The target was a bacterial DUF4258 domain-containing protein.

Target sequence: MADDILQRVRAAADKRLLFLPHTIRQMSRPDRMVATTEVEVVITTGEVIEDYPEDARGHSCLILGFGQDDRAIHVVCAPKDEYLAIITAYLPNPDQWTSDFRRRR

Starting nanobody, numbered sequentially along the chain: AVQLQASGGGFVQPGGSLRLSCAASGFTDDNYVIGWFRQAPGKEREFVSYIVWAIGTSYYADSVKGRFTISRDNSKNTVYLQMNSLRAEDTATYYCAKIPPGGRHRLVSSVDYWGQGTQVTVSS

This is the structural model for those sequences.
């Protein structure tokens, strides 16, 4: 259930967040410019909108939250025993998502 | 039950300072945002500032940046708004508010709990 993965995400995030070098590069793209501090806000105050229990990277989920200037941010993450792995963070495309960015078109 | 109680308003001259307090109770977790909003007579309620309770990250409306500082005291479950260099246009009723997970932080419509307002009047 989405609530079960959220508990695991929060517990892992309390230990630490892990950003891989590729993840940092993608967050730094000129068309994203997502800061790690914004990811922290999204993880802390966001909502799980998709659950991926069969992800090859381990059980992962998609969290919707809001960063600087209240812009919508999607974060894909996977809770591990000692850290929360941040797989990607991006600004959702309104062509692919409903206007609230919670559901795929 | 979640309760928010705002206090600390008053009369002040332009250029003066006030500190507002928002005492919070009834929270069962820490994954929310506490915000300050204000409403002048005849105007719509507007965003002022917010703080992410668990981690202390804060953001401000452009109109108050550099003059207002939001902070929290975890031991007292209280959020503060330090208002410096006050101007006549800051005159309003100030409300503290709780925004639940998944809500936009600057929108009045995202708020699930409002505190009672406290009046700030800036006049010479």
């Amino acid at each position: 259930m989405a609530d079960d993965i959220l508990q695991r995400v929060r517990a892992a995030a309390d230990k630490r967040l892990l950003f891989l070098p590729h993840t940092i590069r993608q967050m730094s793209r000129p068309d994203r410019m997502v800061a790690t501090t914004e990811v922290e806000v999204v993880i802390t105050t966001g909502e799980v909108i998709e659950d991926y229990p069969e992800d090859a990277r381990g059980h992962s989920c998609l969290i919707l939250g809001f960063g600087q200037d209240d812009r919508a941010i999607h974060v894909v993450c996977a809770p591990k025993d000692e850290y929360l792995a941040i797989i990607t963070a991006y600004l959702p495309n309104p062509d692919q998502w409903t206007s609230d960015f919670r559901r795929r078109r | 039950a979640v309760q928010l109680q705002a206090s600390g308003g008053g009369f002040v001259q332009p250029g003066g300072s006030l500190r507002l307090s928002c005492a919070a109770s009834g929270f069962t977790d820490d994954n929310y945002v506490i915000g300050w909003f204000r409403q002048a007579p005849g105007k719509e309620r507007e965003f002022v500032s917010y703080i992410v309770w668990a981690i202390g990250t804060s953001y401000y409306a452009d109109s108050v940046k550099g003059r207002f500082t939001i902070s929290r005291d975890n031991s007292k479950n209280t959020v503060y708004l330090q208002m410096n260099s006050l101007r006549a246009e800051d005159t309003a009723t100030y409300y503290c508010a709780k925004i639940p997970p998944g809500g936009r932080h600057r929108l009045v419509s995202s708020v699930d709990y409002w505190g009672q307002g406290t009046q700030v009047t800036v006049s010479s």

Every structure and outcome here was computed, and none was measured.

## Variant 1: N31E and V52L

Predicted binding was much weaker with N31E in CDR1 and V52L in CDR2. In the starting nanobody, N31 lay against target R10, and V52 against target V41, T44 and T45. The variant could not be placed reliably on the target, and neither replacement could be singled out as the cause.

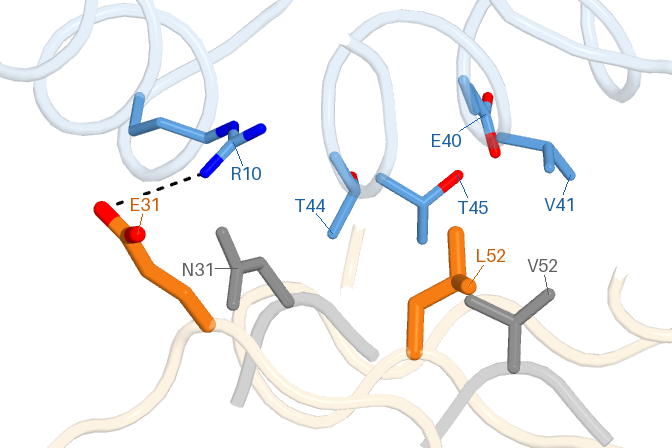
N31E and V52L near target R10, E40, V41, T44 and T45, with old side chains gray, new ones orange and target residues blue. These views use one predicted model apiece and draw its polar contacts as dashes; the text counts only contacts that most of the models share.

## Variant 2: L107H

L107H in CDR3 left predicted binding essentially unchanged. Leucine and histidine both only grazed target D70, and the replacement was not kept.

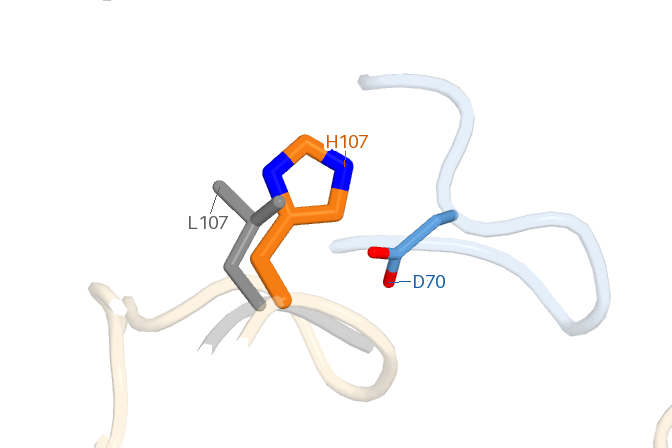
L107H beside target D70.

## Variant 3: R104E

The calculation strongly disfavored R104E in CDR3. The arginine had rested against target F66 and D70 and hydrogen-bonded to the D70 backbone. No dependable complex emerged with glutamate, whose negative charge may have been repelled by target D69 and D70.

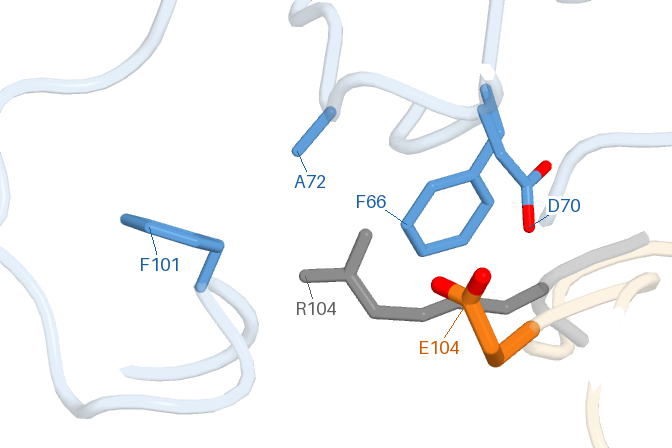
R104E with target F66, D70, A72 and F101.

## Variant 4: G102D and H105N

Together, G102D and H105N in CDR3 made predicted binding much weaker. Binder G102 had used its backbone to hydrogen-bond to the target's T45 backbone and to target R102. Binder H105 had leaned on target F66, with a backbone hydrogen bond to target D70. The variant's placement was uncertain, but adding a side chain at the glycine or removing the histidine ring could each have spoiled this close fit.

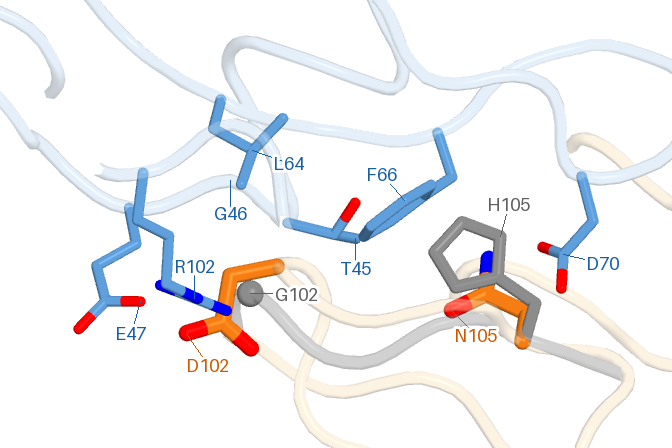
G102D and H105N, overlaid on the earlier design's pose, near target T45, F66, D70 and R102.

## Variant 5: H105R

H105R was strongly disfavored by the calculation. It exchanged the compact ring beside target F66 for a long, charged side chain. The model settled on no clear binding arrangement, so a poor fit could only be suspected.

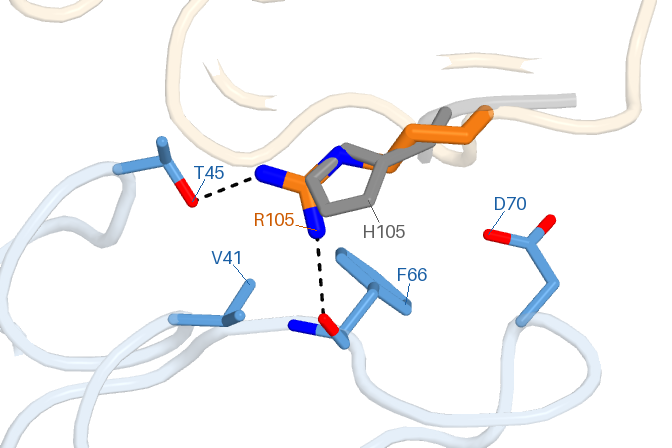
H105R with target V41, T45, F66 and D70.

## Variant 6: N31R

With N31R, predicted binding was stronger. The arginine still lay along target R10 and added hydrogen bonds to the backbone of target T44 and G46, while binder D30 gained a salt bridge to R10. These gains apparently outweighed the cost of bringing two positive charges together. This variant became the best design so far.

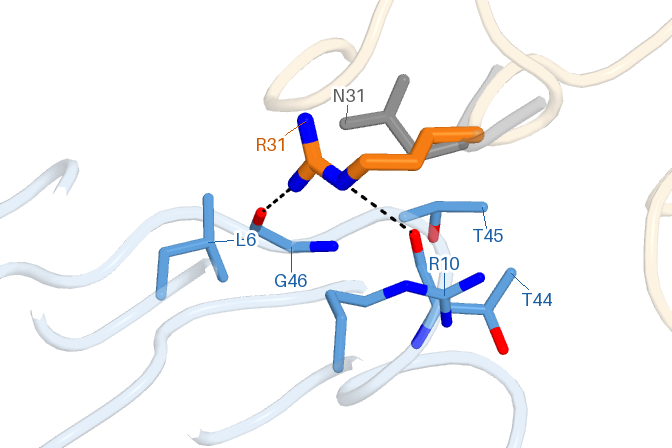
N31R with target L6, R10, T44, T45 and G46.

## Variant 7: R31Y and H105P

Combining R31Y with H105P gave much weaker predicted binding than the best design so far. Tyrosine stayed against target R10, but the hydrogen bonds to target T44 and G46 disappeared, as did the salt bridge from binder D30. Proline still touched target F66 but lost the backbone hydrogen bond to target D70, consistent with its lack of an amide hydrogen.

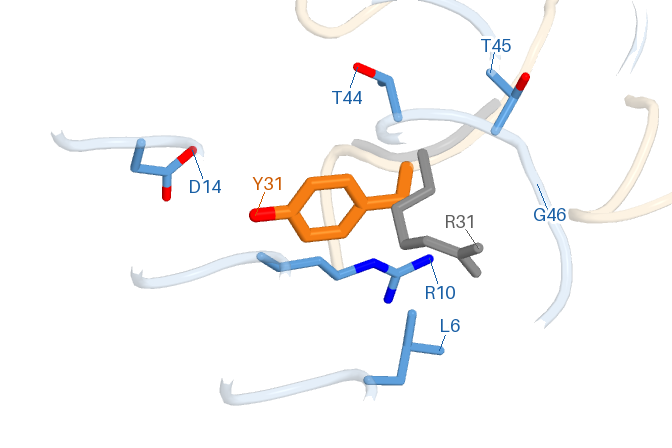
R31Y with target R10, D14, T44 and G46.

## Variant 8: T57I

The calculation was indifferent to T57I in CDR2. Isoleucine met target V41 as threonine had, so the more hydrophobic side chain found no new partner. Binder R31 also lost its hydrogen bond to target T44. The replacement was not carried into the next variant.

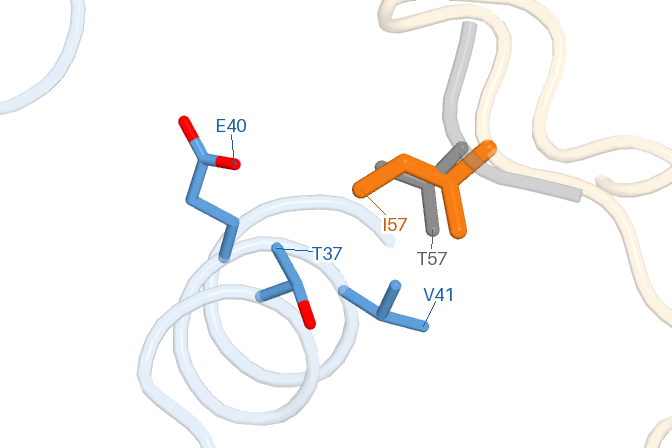
T57I with target T37, E40 and V41.

## Variant 9: Y50F and G102F

Y50F in CDR2 with G102F in CDR3 greatly weakened predicted binding. Binder position 50 lost its faint contact with target G67. F102 lay against target G46 and E47, without the glycine's backbone hydrogen bonds. Binder Y59 gained contact with target G67, and binder P101 and H105 with target T45, but CDR1 lost its D30 salt bridge and R31 hydrogen bonds. The added surface contact seemed a poor trade for these polar interactions.

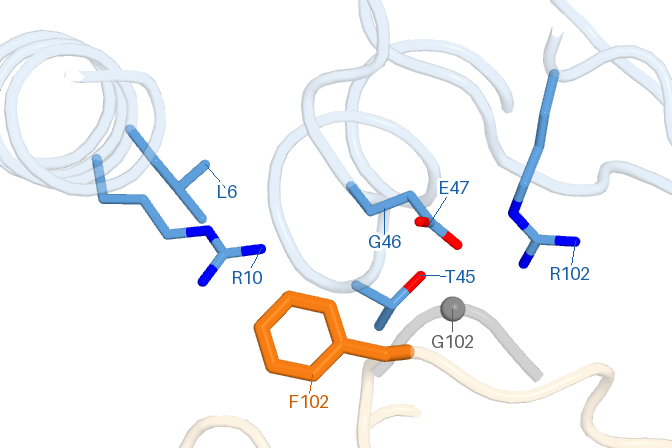
G102F with target T45, G46, E47 and R102.

## Variant 10: D30S and Y59F

Predicted binding was weaker after D30S in CDR1 and Y59F in CDR2. Uncharged serine gave up the salt bridge to target R10, and binder R31 lost its hydrogen bond to target T44. Phenylalanine rested on target Q68 just as tyrosine had. The contacts pointed toward D30S, although neither replacement was tried alone.

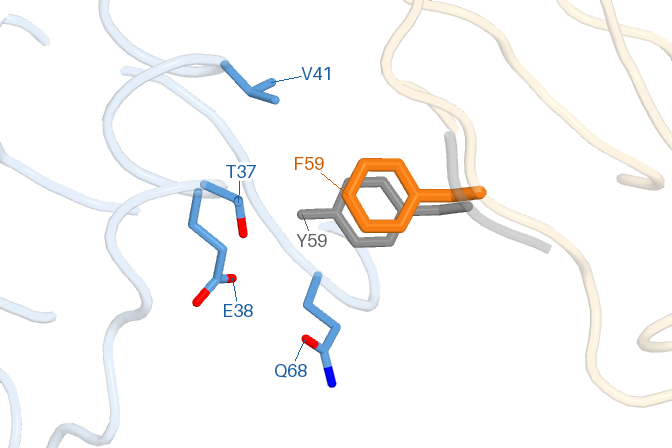
Y59F with target T37, E38, V41 and Q68.

## Variant 11: R31Y and P100G

Pairing R31Y with P100G in CDR3 was heavily disfavored by the calculation. Tyrosine touched target R10 and hydrogen-bonded to target D14, but the arginine's bonds to the target backbone and the binder's D30 salt bridge were again lost. Binder position 100 had no lasting target contact in either form, though glycine may have loosened the loop.

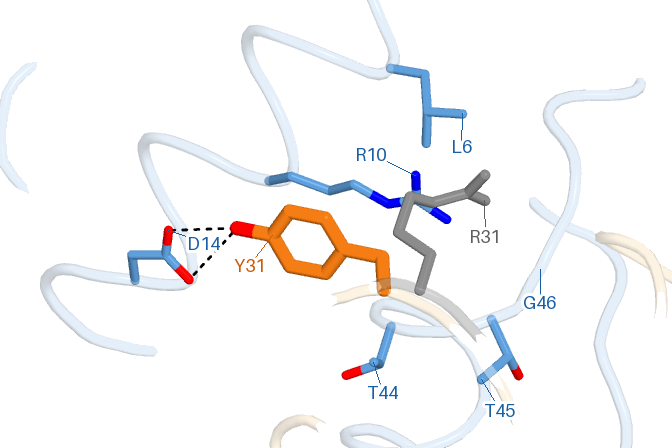
R31Y near target L6, R10, D14, T44 and G46.

## Variant 12: H105P

On its own, H105P weakened predicted binding. Contact with target F66 survived, but binder positions 104 and 105 both lost their hydrogen bonds to target D70. The penalty was smaller than in variant 7, suggesting that R31Y had added to the damage there.

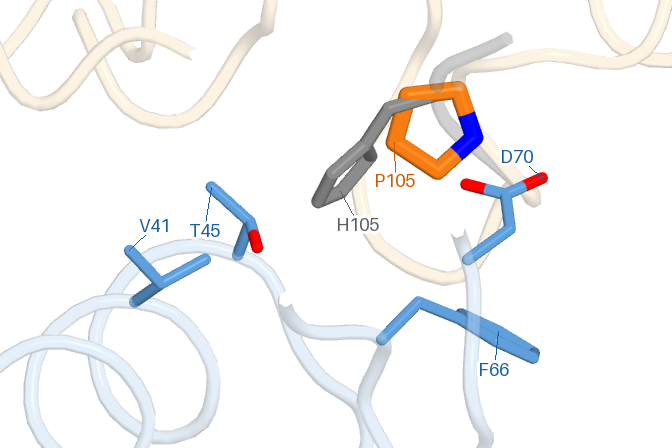
H105P with target V41, T45, F66 and D70.

## Variant 13: I55Q and L107K

I55Q in CDR2 and L107K in CDR3 left predicted binding far weaker. Binder I55 had covered target E40 and V41. Glutamine hydrogen-bonded to target T44 and the E40 backbone but no longer met V41, while K107, like leucine, only brushed target D70. Hydrogen bonds that compete with water may not have repaid the lost hydrophobic contact, though the lysine could also have contributed.

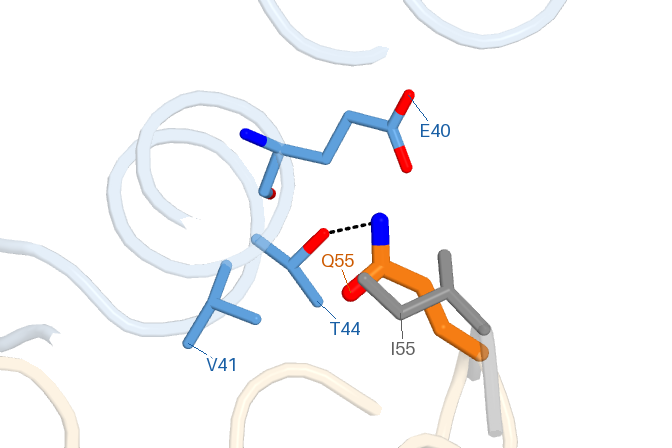
I55Q with target E40, V41 and T44.

## Variant 14: L107Q

The calculation favored L107Q. Glutamine made the same marginal contact with target D70 as leucine, so the contacts did not explain the gain. The best design so far now carried N31R and L107Q.

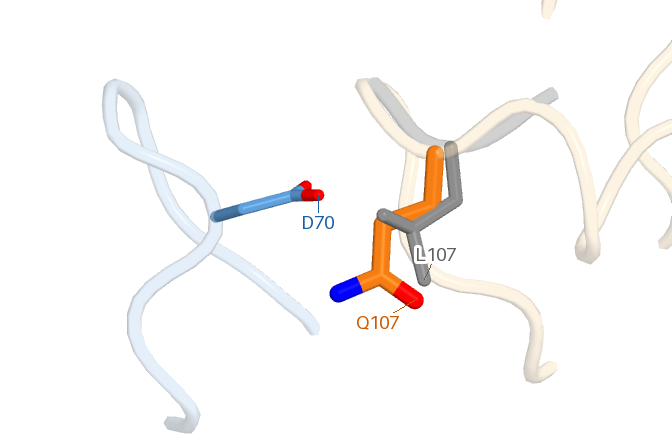
L107Q beside target D70.

## Variant 15: H105R

On this new background, H105R again made predicted binding much weaker. Here the histidine hydrogen-bonded to target T45 as well as engaging target F66 and D70. Arginine kept all of this and added hydrogen bonds to the backbone of target F66 and G67. Binder Y50 and Y59 gained contacts with target Q68 and D69, respectively, but binder V52 came away from target V41 and T44. The longer side chain may have shifted the nanobody off that helical patch.

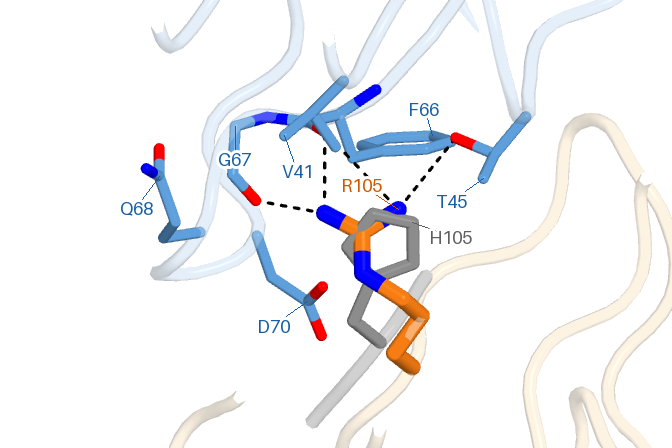
H105R with target V41, T45, F66, G67, Q68 and D70.

## Variant 16: A54R and T57I

A54R and T57I, both in CDR2, strengthened predicted binding. Alanine had scarcely reached target T44, whereas arginine lay against it and formed a salt bridge with target D14. Binder I57 now spanned target T37, E40 and V41, although binder V33 and V52 lost contact with target T45. The earlier neutral result for T57I suggested a role for the salt bridge, but A54R was never tried alone. Both replacements were kept.

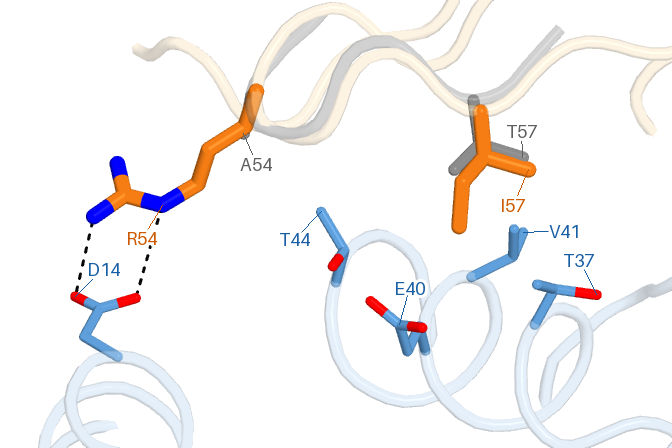
A54R and T57I with target D14, T37, E40, V41 and T44.

## Final design

The best design overall carried N31R, A54R, T57I and L107Q. Its interface was modelled with confidence, and its predicted binding was much stronger than that of the starting nanobody.

Final sequence: AVQLQASGGGFVQPGGSLRLSCAASGFTDDRYVIGWFRQAPGKEREFVSYIVWRIGISYYADSVKGRFTISRDNSKNTVYLQMNSLRAEDTATYYCAKIPPGGRHRQVSSVDYWGQGTQVTVSS

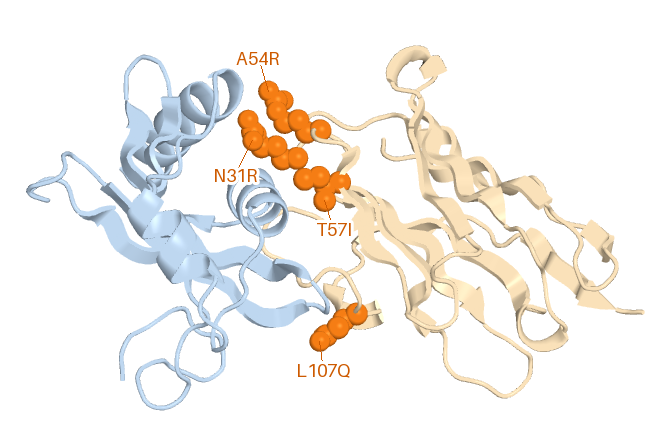
The whole final complex, with the target pale blue, the binder pale orange and side chains that differ from the start as orange spheres.

## What the target wanted from a binder

In CDR3, the predictions favored glycine at 102 for backbone hydrogen bonds to target T45 and R102, and R104 and H105 against target F66 and D70. Binder R106, never varied, supplied a salt bridge to target D69. At the peripheral binder position 107, glutamine did best, for no evident reason.

In CDR2, they favored branched hydrophobic residues at 52, 55 and 57 around target V41, together with arginine at 54 reaching target D14 and the Y59 ring on target Q68. In CDR1, they favored arginine at 31 beside target R10, with binder D30 retained, although the hydrogen bonds and salt bridge first gained there were absent from the final model.

The calculation disfavored glutamate at binder position 104, arginine or proline at 105, and both variants with tyrosine at 31. Paired replacements that altered binder G102, V52 or I55 also fared badly. Extra contacts did not strengthen predicted binding when they came at the cost of the CDR3 backbone hydrogen bonds or the hydrophobic cover on target V41.